Student: How does a small helical binder grip a surface where small hydrophobic side chains lie among acidic and polar ones? The target is a DUF302 domain-containing protein from Bacteroidota.

Target sequence: MKRASLSVLIITLLLSCQAKGQDGFHKLKSIHSIDETVGKLSNVLKAKGMTIFSVIDHQQGALAVDMELRRTTLVIFGSPKVGTKLMQCDQRVGYALPLKMLIWQDDAGIIWLGYRDPSKLKTEYDLESCSETIEKVKSAMSNFATAATS

Starting minibinder, 63 residues: GETYAEFRERFLRLAAAASPQARQQALYLFDLLEENVKDPATFERRFRLLKASMERHFRVVYQ

Folding the sequences together gives this model.
């Protein structure tokens, strides 16, 4: 009875970890307004030497076509050094670059920042020789997200 | 207050001074509004919302 109960608990915990690892999309609540969150993200990206290629406010597009959309802003950024390293491993990863983060307000008024886990690129492209670079990108993305939202 | 024509001219100059991408984004939004919103009253309401959004976005991204 005690050994069977412990085995069930261990199996349950492992299943919970596996389910989380397959989602691939990370999101964090921001304690800031959406404009402040976008601004803080932009600042940390610039401070860390990232190029901001575009900031797309999707609500502006909706307004311009007389439609309604809650605030939804896409920040597209990258580094030629990092992008080139990844594309040298598998040129096709250029389809998934540059990296991006989405900042949006949900129907409860909560401000979110979300991004795709860069390690998921390894399931779609041949990037095993780039594992160190992927881990650095994953760590940097987490740090940018935390800096923008806290 | 500032008319649509006055804002369009002023903001395109402001955006061009910031970057070619900023100018292109502004032109795109002005073209969309002019093409998709024909009713004058609706146009004025959407213009005022878009103006506020564009000015705030510019301040956050380019200043």
């Amino acid at each position: 009875m005690k050994r069977a109960s412990l085995s069930v608990l261990i199996i349950t915990l492992l299943l919970s970890c596996q389910a989380k690892g397959q989602d691939g999309f990370h999101k964090l609540k921001s304690i800031h307004s959406i404009d402040e969150t976008v601004g803080k993200l932009s600042n940390v990206l610039k401070a860390k030497g990232m190029t901001i290629f575009s900031v797309i406010d999707h609500q502006q597009g909706a307004l311009a076509v007389d439609m309604e959309l809650r605030r939804t802003t896409l920040v597209i950024f990258g580094s030629p050094k990092v992008g080139t390293k990844l594309m040298q491993c598998d040129q096709r990863v250029g389809y998934a670059l540059p990296l991006k983060m989405l900042i949006w307000q949900d129907d409860a008024g909560i401000i979110w920042l979300g991004y795709r886990d860069p390690s998921k690129l390894k399931t779609e492209y041949d990037l095993e020789s780039c594992s160190e670079t992927i881990e650095k990108v994953k760590s940097a993305m987490s740090n940018f997200a935390t800096a923008a939202t806290s | 207050g500032e008319t649509y024509a006055e804002f369009r001219e002023r903001f395109l100059r402001l955006a061009a001074a910031a970057s070619p991408q900023a100018r292109q984004q502004a032109l795109y939004l002005f073209d969309l509004l002019e093409e998709n919103v024909k009713d004058p009253a609706t146009f004025e309401r959407r213009f005022r919302l878009l103006k506020a959004s564009m000015e705030r976005h510019f301040r956050v991204v380019y200043q």

Tutor: It has to cover the nonpolar patches while leaving polar groups with partners or access to water. All the structures and outcomes here are model predictions, untested by experiment.

Student: Binder Leu29 rests on target Gln60, and Val37, in a loop, grazes target Ala64 and Asp66. Is L29Y+V37I predicted to bind better, worse or equally well?

Tutor: Far better, and both mutations carry forward. Tyr29, on helix 2, lies against target Gln60 and Gly61 and hydrogen-bonds to the target's Asp57 backbone. Ile37 settles against target Asp66, though binder Leu32 loses its packing against target Val65. The larger side chains probably fill the interface better, but their contributions cannot be separated.

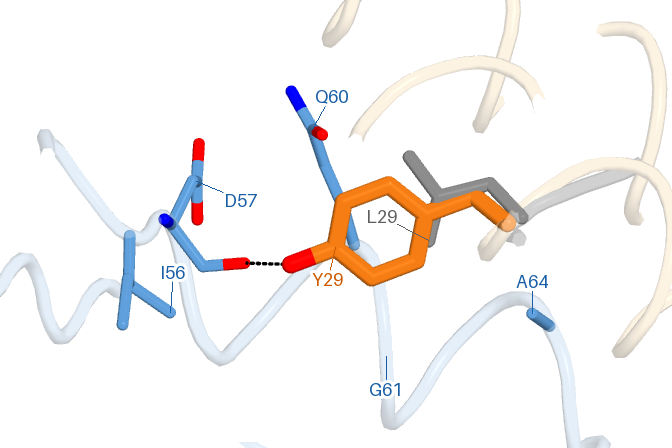
L29Y, with the old side chain gray, the new one orange, and target residues including Asp57, Gln60 and Gly61 blue. The close-ups each come from a single predicted structure, whose polar contacts are dashed; the text follows the consensus of the predictions, so the two can differ.

Student: Binder Leu32, on helix 2, still contacts target Ala64. Does predicted binding rise after L32M?

Tutor: No, it falls, so leucine stays. Met32 only brushes target Ala64 and Val65, suggesting that branched leucine fits more snugly than flexible methionine.

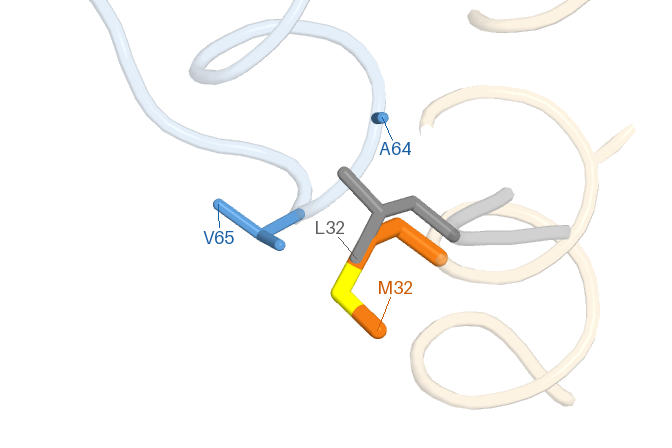
L32M beside target Ala64 and Val65.

Student: On binder helix 3, Arg46 forms salt bridges with target Asp66 and Glu68, Leu49 touches target Leu63, and Leu50 touches target Gln60. Does R46E+L49A+L50M lose predicted affinity?

Tutor: Yes, a great deal, and no reliable bound arrangement emerges. Glutamate probably repels the acidic loop and alanine removes packing surface, though no mutation is isolated.

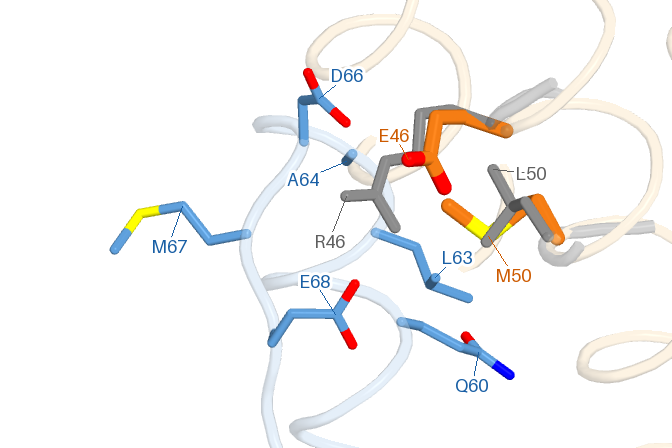
R46E and L50M near target Gln60, Leu63, Asp66 and Glu68.

Student: Binder Arg56, on helix 3, sits near another positive charge, target Arg71. How does R56Y compare with the best design so far?

Tutor: It is predicted to bind far worse, with no dependable placement. Arginine pairs with target Asp35 in the starting design, so losing that option may outweigh any relief from repulsion.

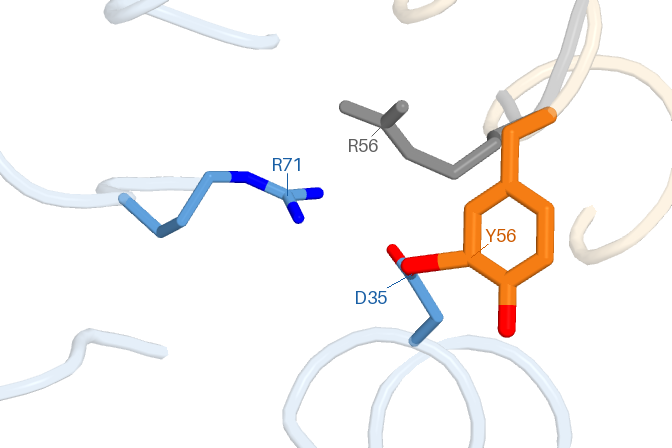
R56Y with target Asp35 and Arg71.

Student: Binder Leu32 and Leu33 cover target Ala64, while Met54 skims target Gln60. Does computed binding rise after L32Y+L33A+M54N?

Tutor: No, it falls sharply, and the new contacts are uncertain. Enlarging one leucine and shrinking its neighbour may spoil the fit around the target's small methyl group.

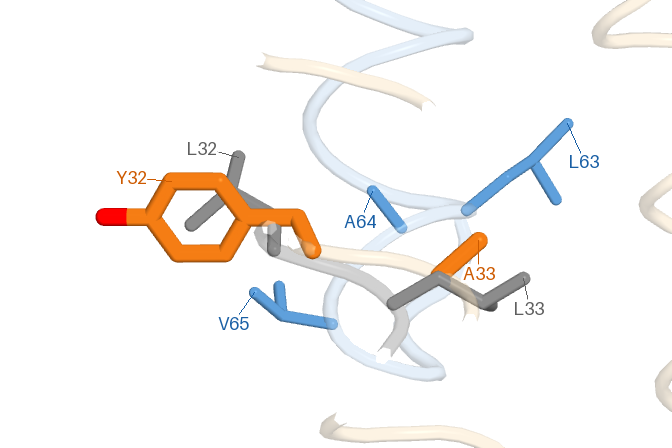
L32Y and L33A near target Leu63, Ala64 and Val65.

Student: Binder Met54 and Arg56 lie near target Gln60 and Arg71, and Val61 meets target Val55. Does M54L+R56Y+V61L lose modelled affinity?

Tutor: Yes, heavily, leaving no trustworthy complex. R56Y is already damaging alone, so this says little about the two leucines.

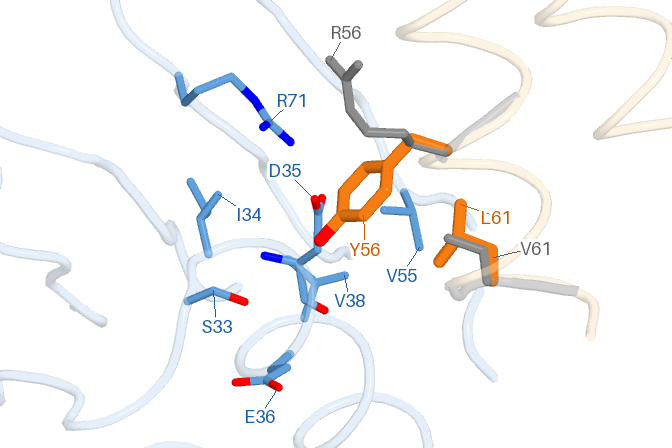
R56Y and V61L laid onto the earlier design's pose, near target Asp35, Val55 and Arg71.

Student: Binder Val60, on helix 3, leans on target Val38. Is V60N better, worse or equivalent?

Tutor: Far worse, by prediction. Asn60 hydrogen-bonds to target Asp35 but gives up the valine contact. A hydrogen bond that competes with water probably cannot repay the lost hydrophobic packing.

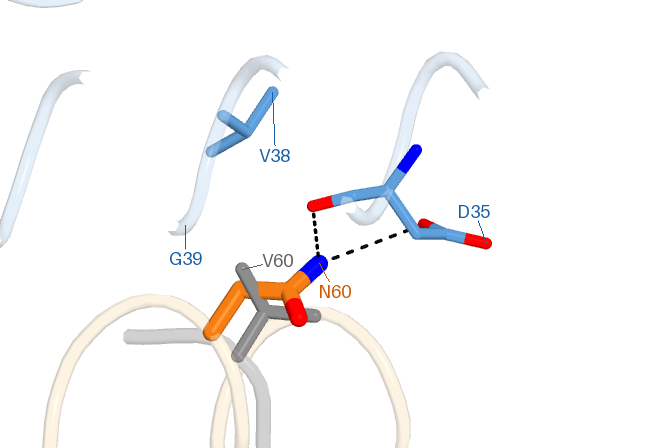
V60N with target Asp35, Val38 and Gly39.

Student: On binder helix 2, Gln21 has no lasting target contact and Gln25 hydrogen-bonds to the target's Val55 backbone. Binder Leu49 touches target Leu63. Does predicted binding rise after Q21T+Q25F+L49E?

Tutor: No, it drops steeply, and the binder's position is unresolved. Phenylalanine cannot make that hydrogen bond, and glutamate puts charge beside a leucine; either could contribute.

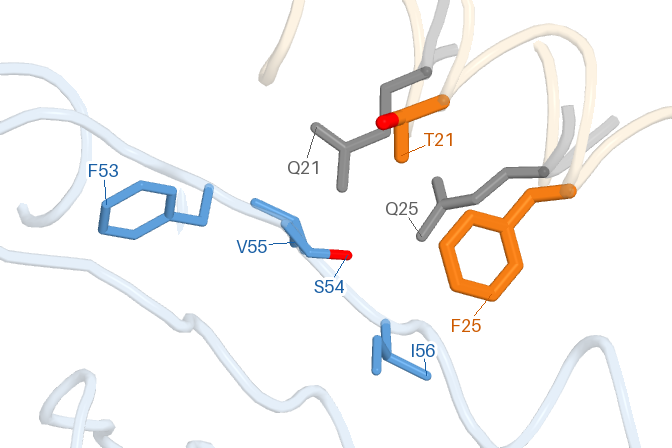
Q25F and Q21T near target Phe53, Ser54, Val55 and Ile56.

Student: Binder Gln25 and Val61 both engage target Val55. Does Q25R+V61I lose computed affinity?

Tutor: Yes, by a wide margin. Arg25 hydrogen-bonds to target Ser54 instead, while Ile61 keeps its packing and adds a backbone hydrogen bond with target Lys46. Losing glutamine's bond to the strand may matter, but the contacts do not fully explain the drop.

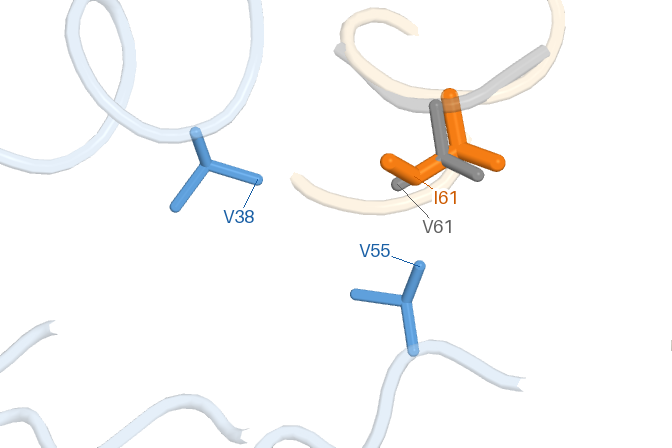
V61I beside target Val38 and Val55.

Student: Binder Tyr4, on helix 1, and Leu27 and Phe30, on helix 2, make no consistent target contact. How does Y4F+L27A+F30L fare?

Tutor: It is a better predicted binder and becomes the best design so far. The new residues also stay off the target, so contacts offer no explanation. The helices may sit together more favorably.

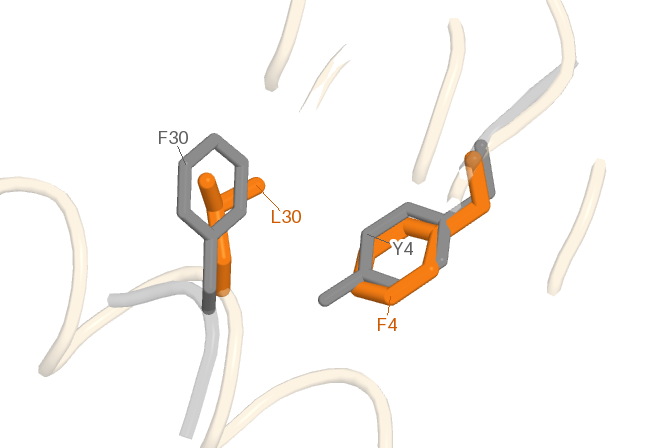
Y4F and F30L, with no target residue close enough to draw.

Student: Binder Ile37 rests against target Asp66, and Met54 grazes target Gln60. Does modelled binding rise after I37R+M54T?

Tutor: No, it falls a long way, without a credible docking. Arginine beside aspartate sounds attractive, but isoleucine's packing may matter more, or threonine may weaken helix 3.

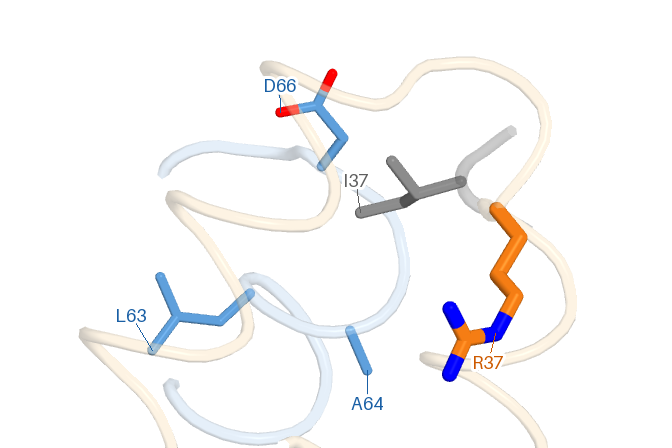
I37R laid onto the earlier design's pose, near target Leu63, Ala64 and Asp66.

Student: Binder Asn36 touches target Val65, and Arg46 pairs with target Asp66 and Glu68. Does N36V+R46H lose predicted affinity?

Tutor: Yes, much is lost, and the bound geometry is unclear. Histidine is shorter and mostly neutral, so it probably cannot sustain those salt bridges, although Val36 may share responsibility.

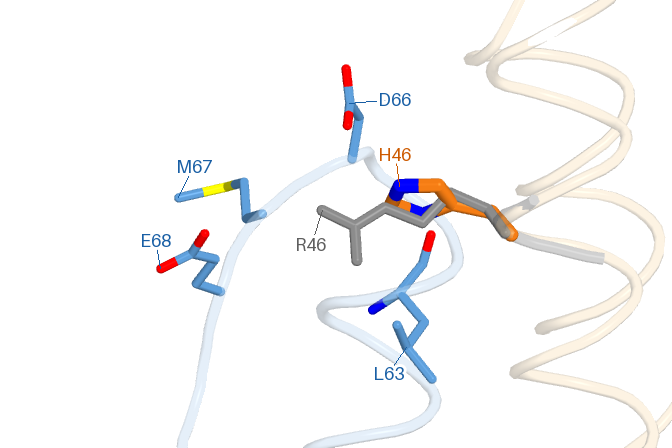
R46H with target Leu63, Asp66 and Glu68.

Student: Binder Leu33 covers target Ala64, and His57, on helix 3, lies against target Val55. Is L33G+H57M better, worse or equivalent?

Tutor: Predicted binding is far worse, with no settled interface. Glycine removes the side chain and tends to loosen helices, a plausible cause, but methionine's part is unknown.

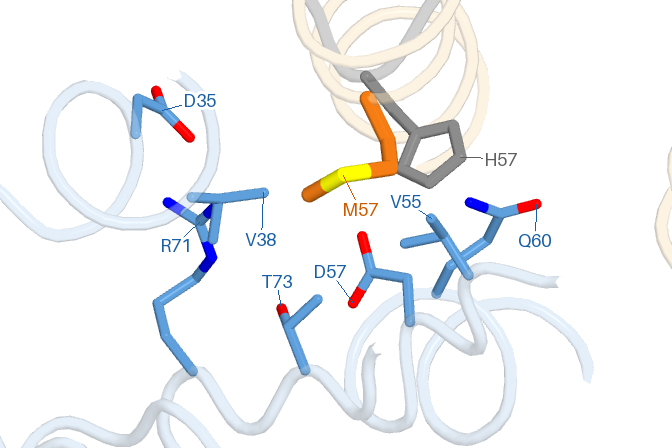
H57M among target residues including Val55, Asp57 and Gln60.

Student: Binder Tyr29 now contacts target Gln60 and Gly61, with Leu33 on target Ala64. Does expected binding rise after Y29F+L33I?

Tutor: No, it falls greatly. Both positions keep their partners, and binder Gln25 and His57 even gain hydrogen bonds to target Ser54 and the target's Val55 backbone, respectively. The contacts leave this unexplained; the missing hydroxyl or isoleucine's lower helix preference might matter.

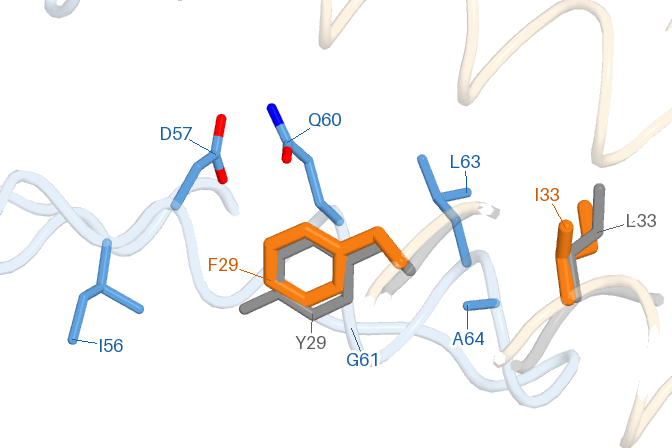
Y29F+L33I near target Asp57, Gln60, Gly61 and Ala64.

Student: Does L33Q alone, at that same contact with target Ala64, lose predicted affinity?

Tutor: Yes, severely, and the binder finds no convincing position. Glutamine suits helices but is polar, which points to a need for leucine's hydrophobic surface.

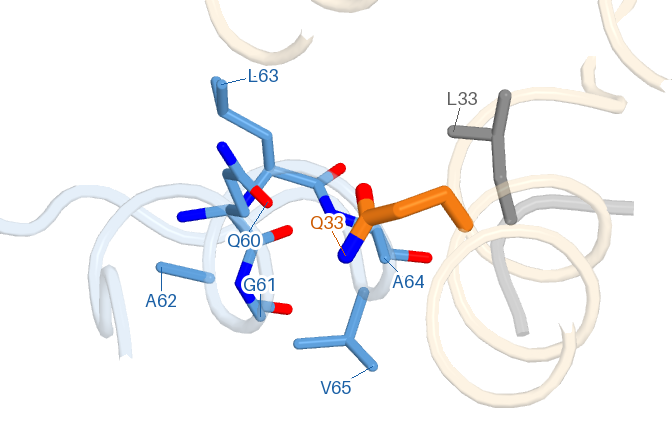
L33Q laid onto the earlier design's pose, near target Gln60, Ala64 and Val65.

Student: Binder Phe4 has no persistent contact with the target. How does the reversion F4Y compare?

Tutor: It is predicted to be about equivalent, so Phe4 stays. Tyr4 does not engage the target either. The earlier gain therefore probably owes more to L27A, F30L or both.

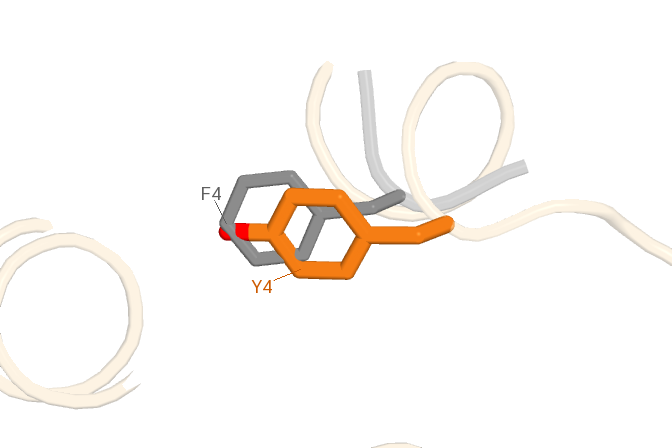
F4Y, with no target residue near enough to show.

Student: Binder Ile37 sits against target Asp66. Does computed binding rise after I37A?

Tutor: No, it falls sharply. Ala37 loses hold of the target, and binder Arg46 slips off target Leu63, although binder Tyr29 gains contact with target Ala64. Isoleucine's bulk seems to support this end of the interface.

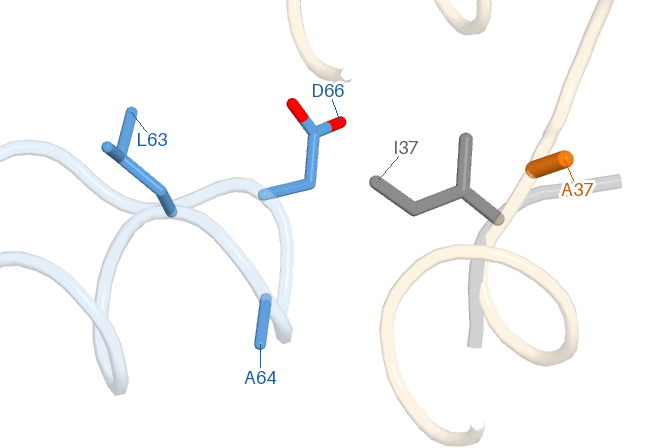
I37A beside target Leu63, Ala64 and Asp66.

Student: Binder Leu14, on helix 1, has no regular partner on the target. Does L14K lose predicted affinity?

Tutor: No, it gains, and the mutation is kept. Lys14 has no such partner either, so the reason is unclear. Its charge might favor the acidic site from a distance, or simply suit the binder's surface.

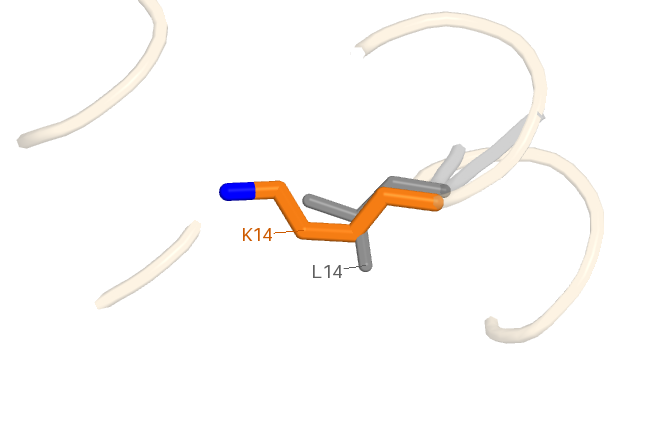
L14K, with no target residue within drawing range.

Student: Which design is best overall?

Tutor: The one carrying Y4F+L14K+L27A+L29Y+F30L+V37I. It is predicted to bind far better than the start, with a confidently modelled interface.

Final sequence: GETFAEFRERFLRKAAAASPQARQQAAYYLDLLEENIKDPATFERRFRLLKASMERHFRVVYQ

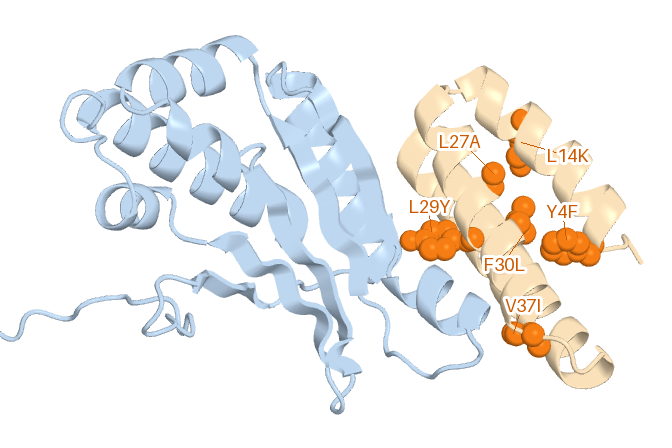
The final complex, with the target pale blue, the binder pale orange, and side chains that differ from the start as orange spheres.

Student: What does this target want from a binder?

Tutor: Along binder helix 2 and the following loop, the predictions favor close packing: Tyr29 over target Gln60 and Gly61, Leu32 and Leu33 around target Ala64, and bulky Ile37 against target Asp66. On helix 3, they favor nonpolar Val60 against target Val38 and Arg56 within reach of target Asp35.

They also favor keeping binder Arg46 for target Asp66 and Glu68, Gln25 for hydrogen bonds to the target's strand, Leu49 on target Leu63, and His57 and Val61 on target Val55, though that evidence comes from combined mutations.

The predictions argue against shrinking the hydrophobic contacts, making them polar, or facing the acidic loop with another acid. An added hydrogen bond does not guarantee a gain, and positions away from the interface are worth varying while these contacts are preserved.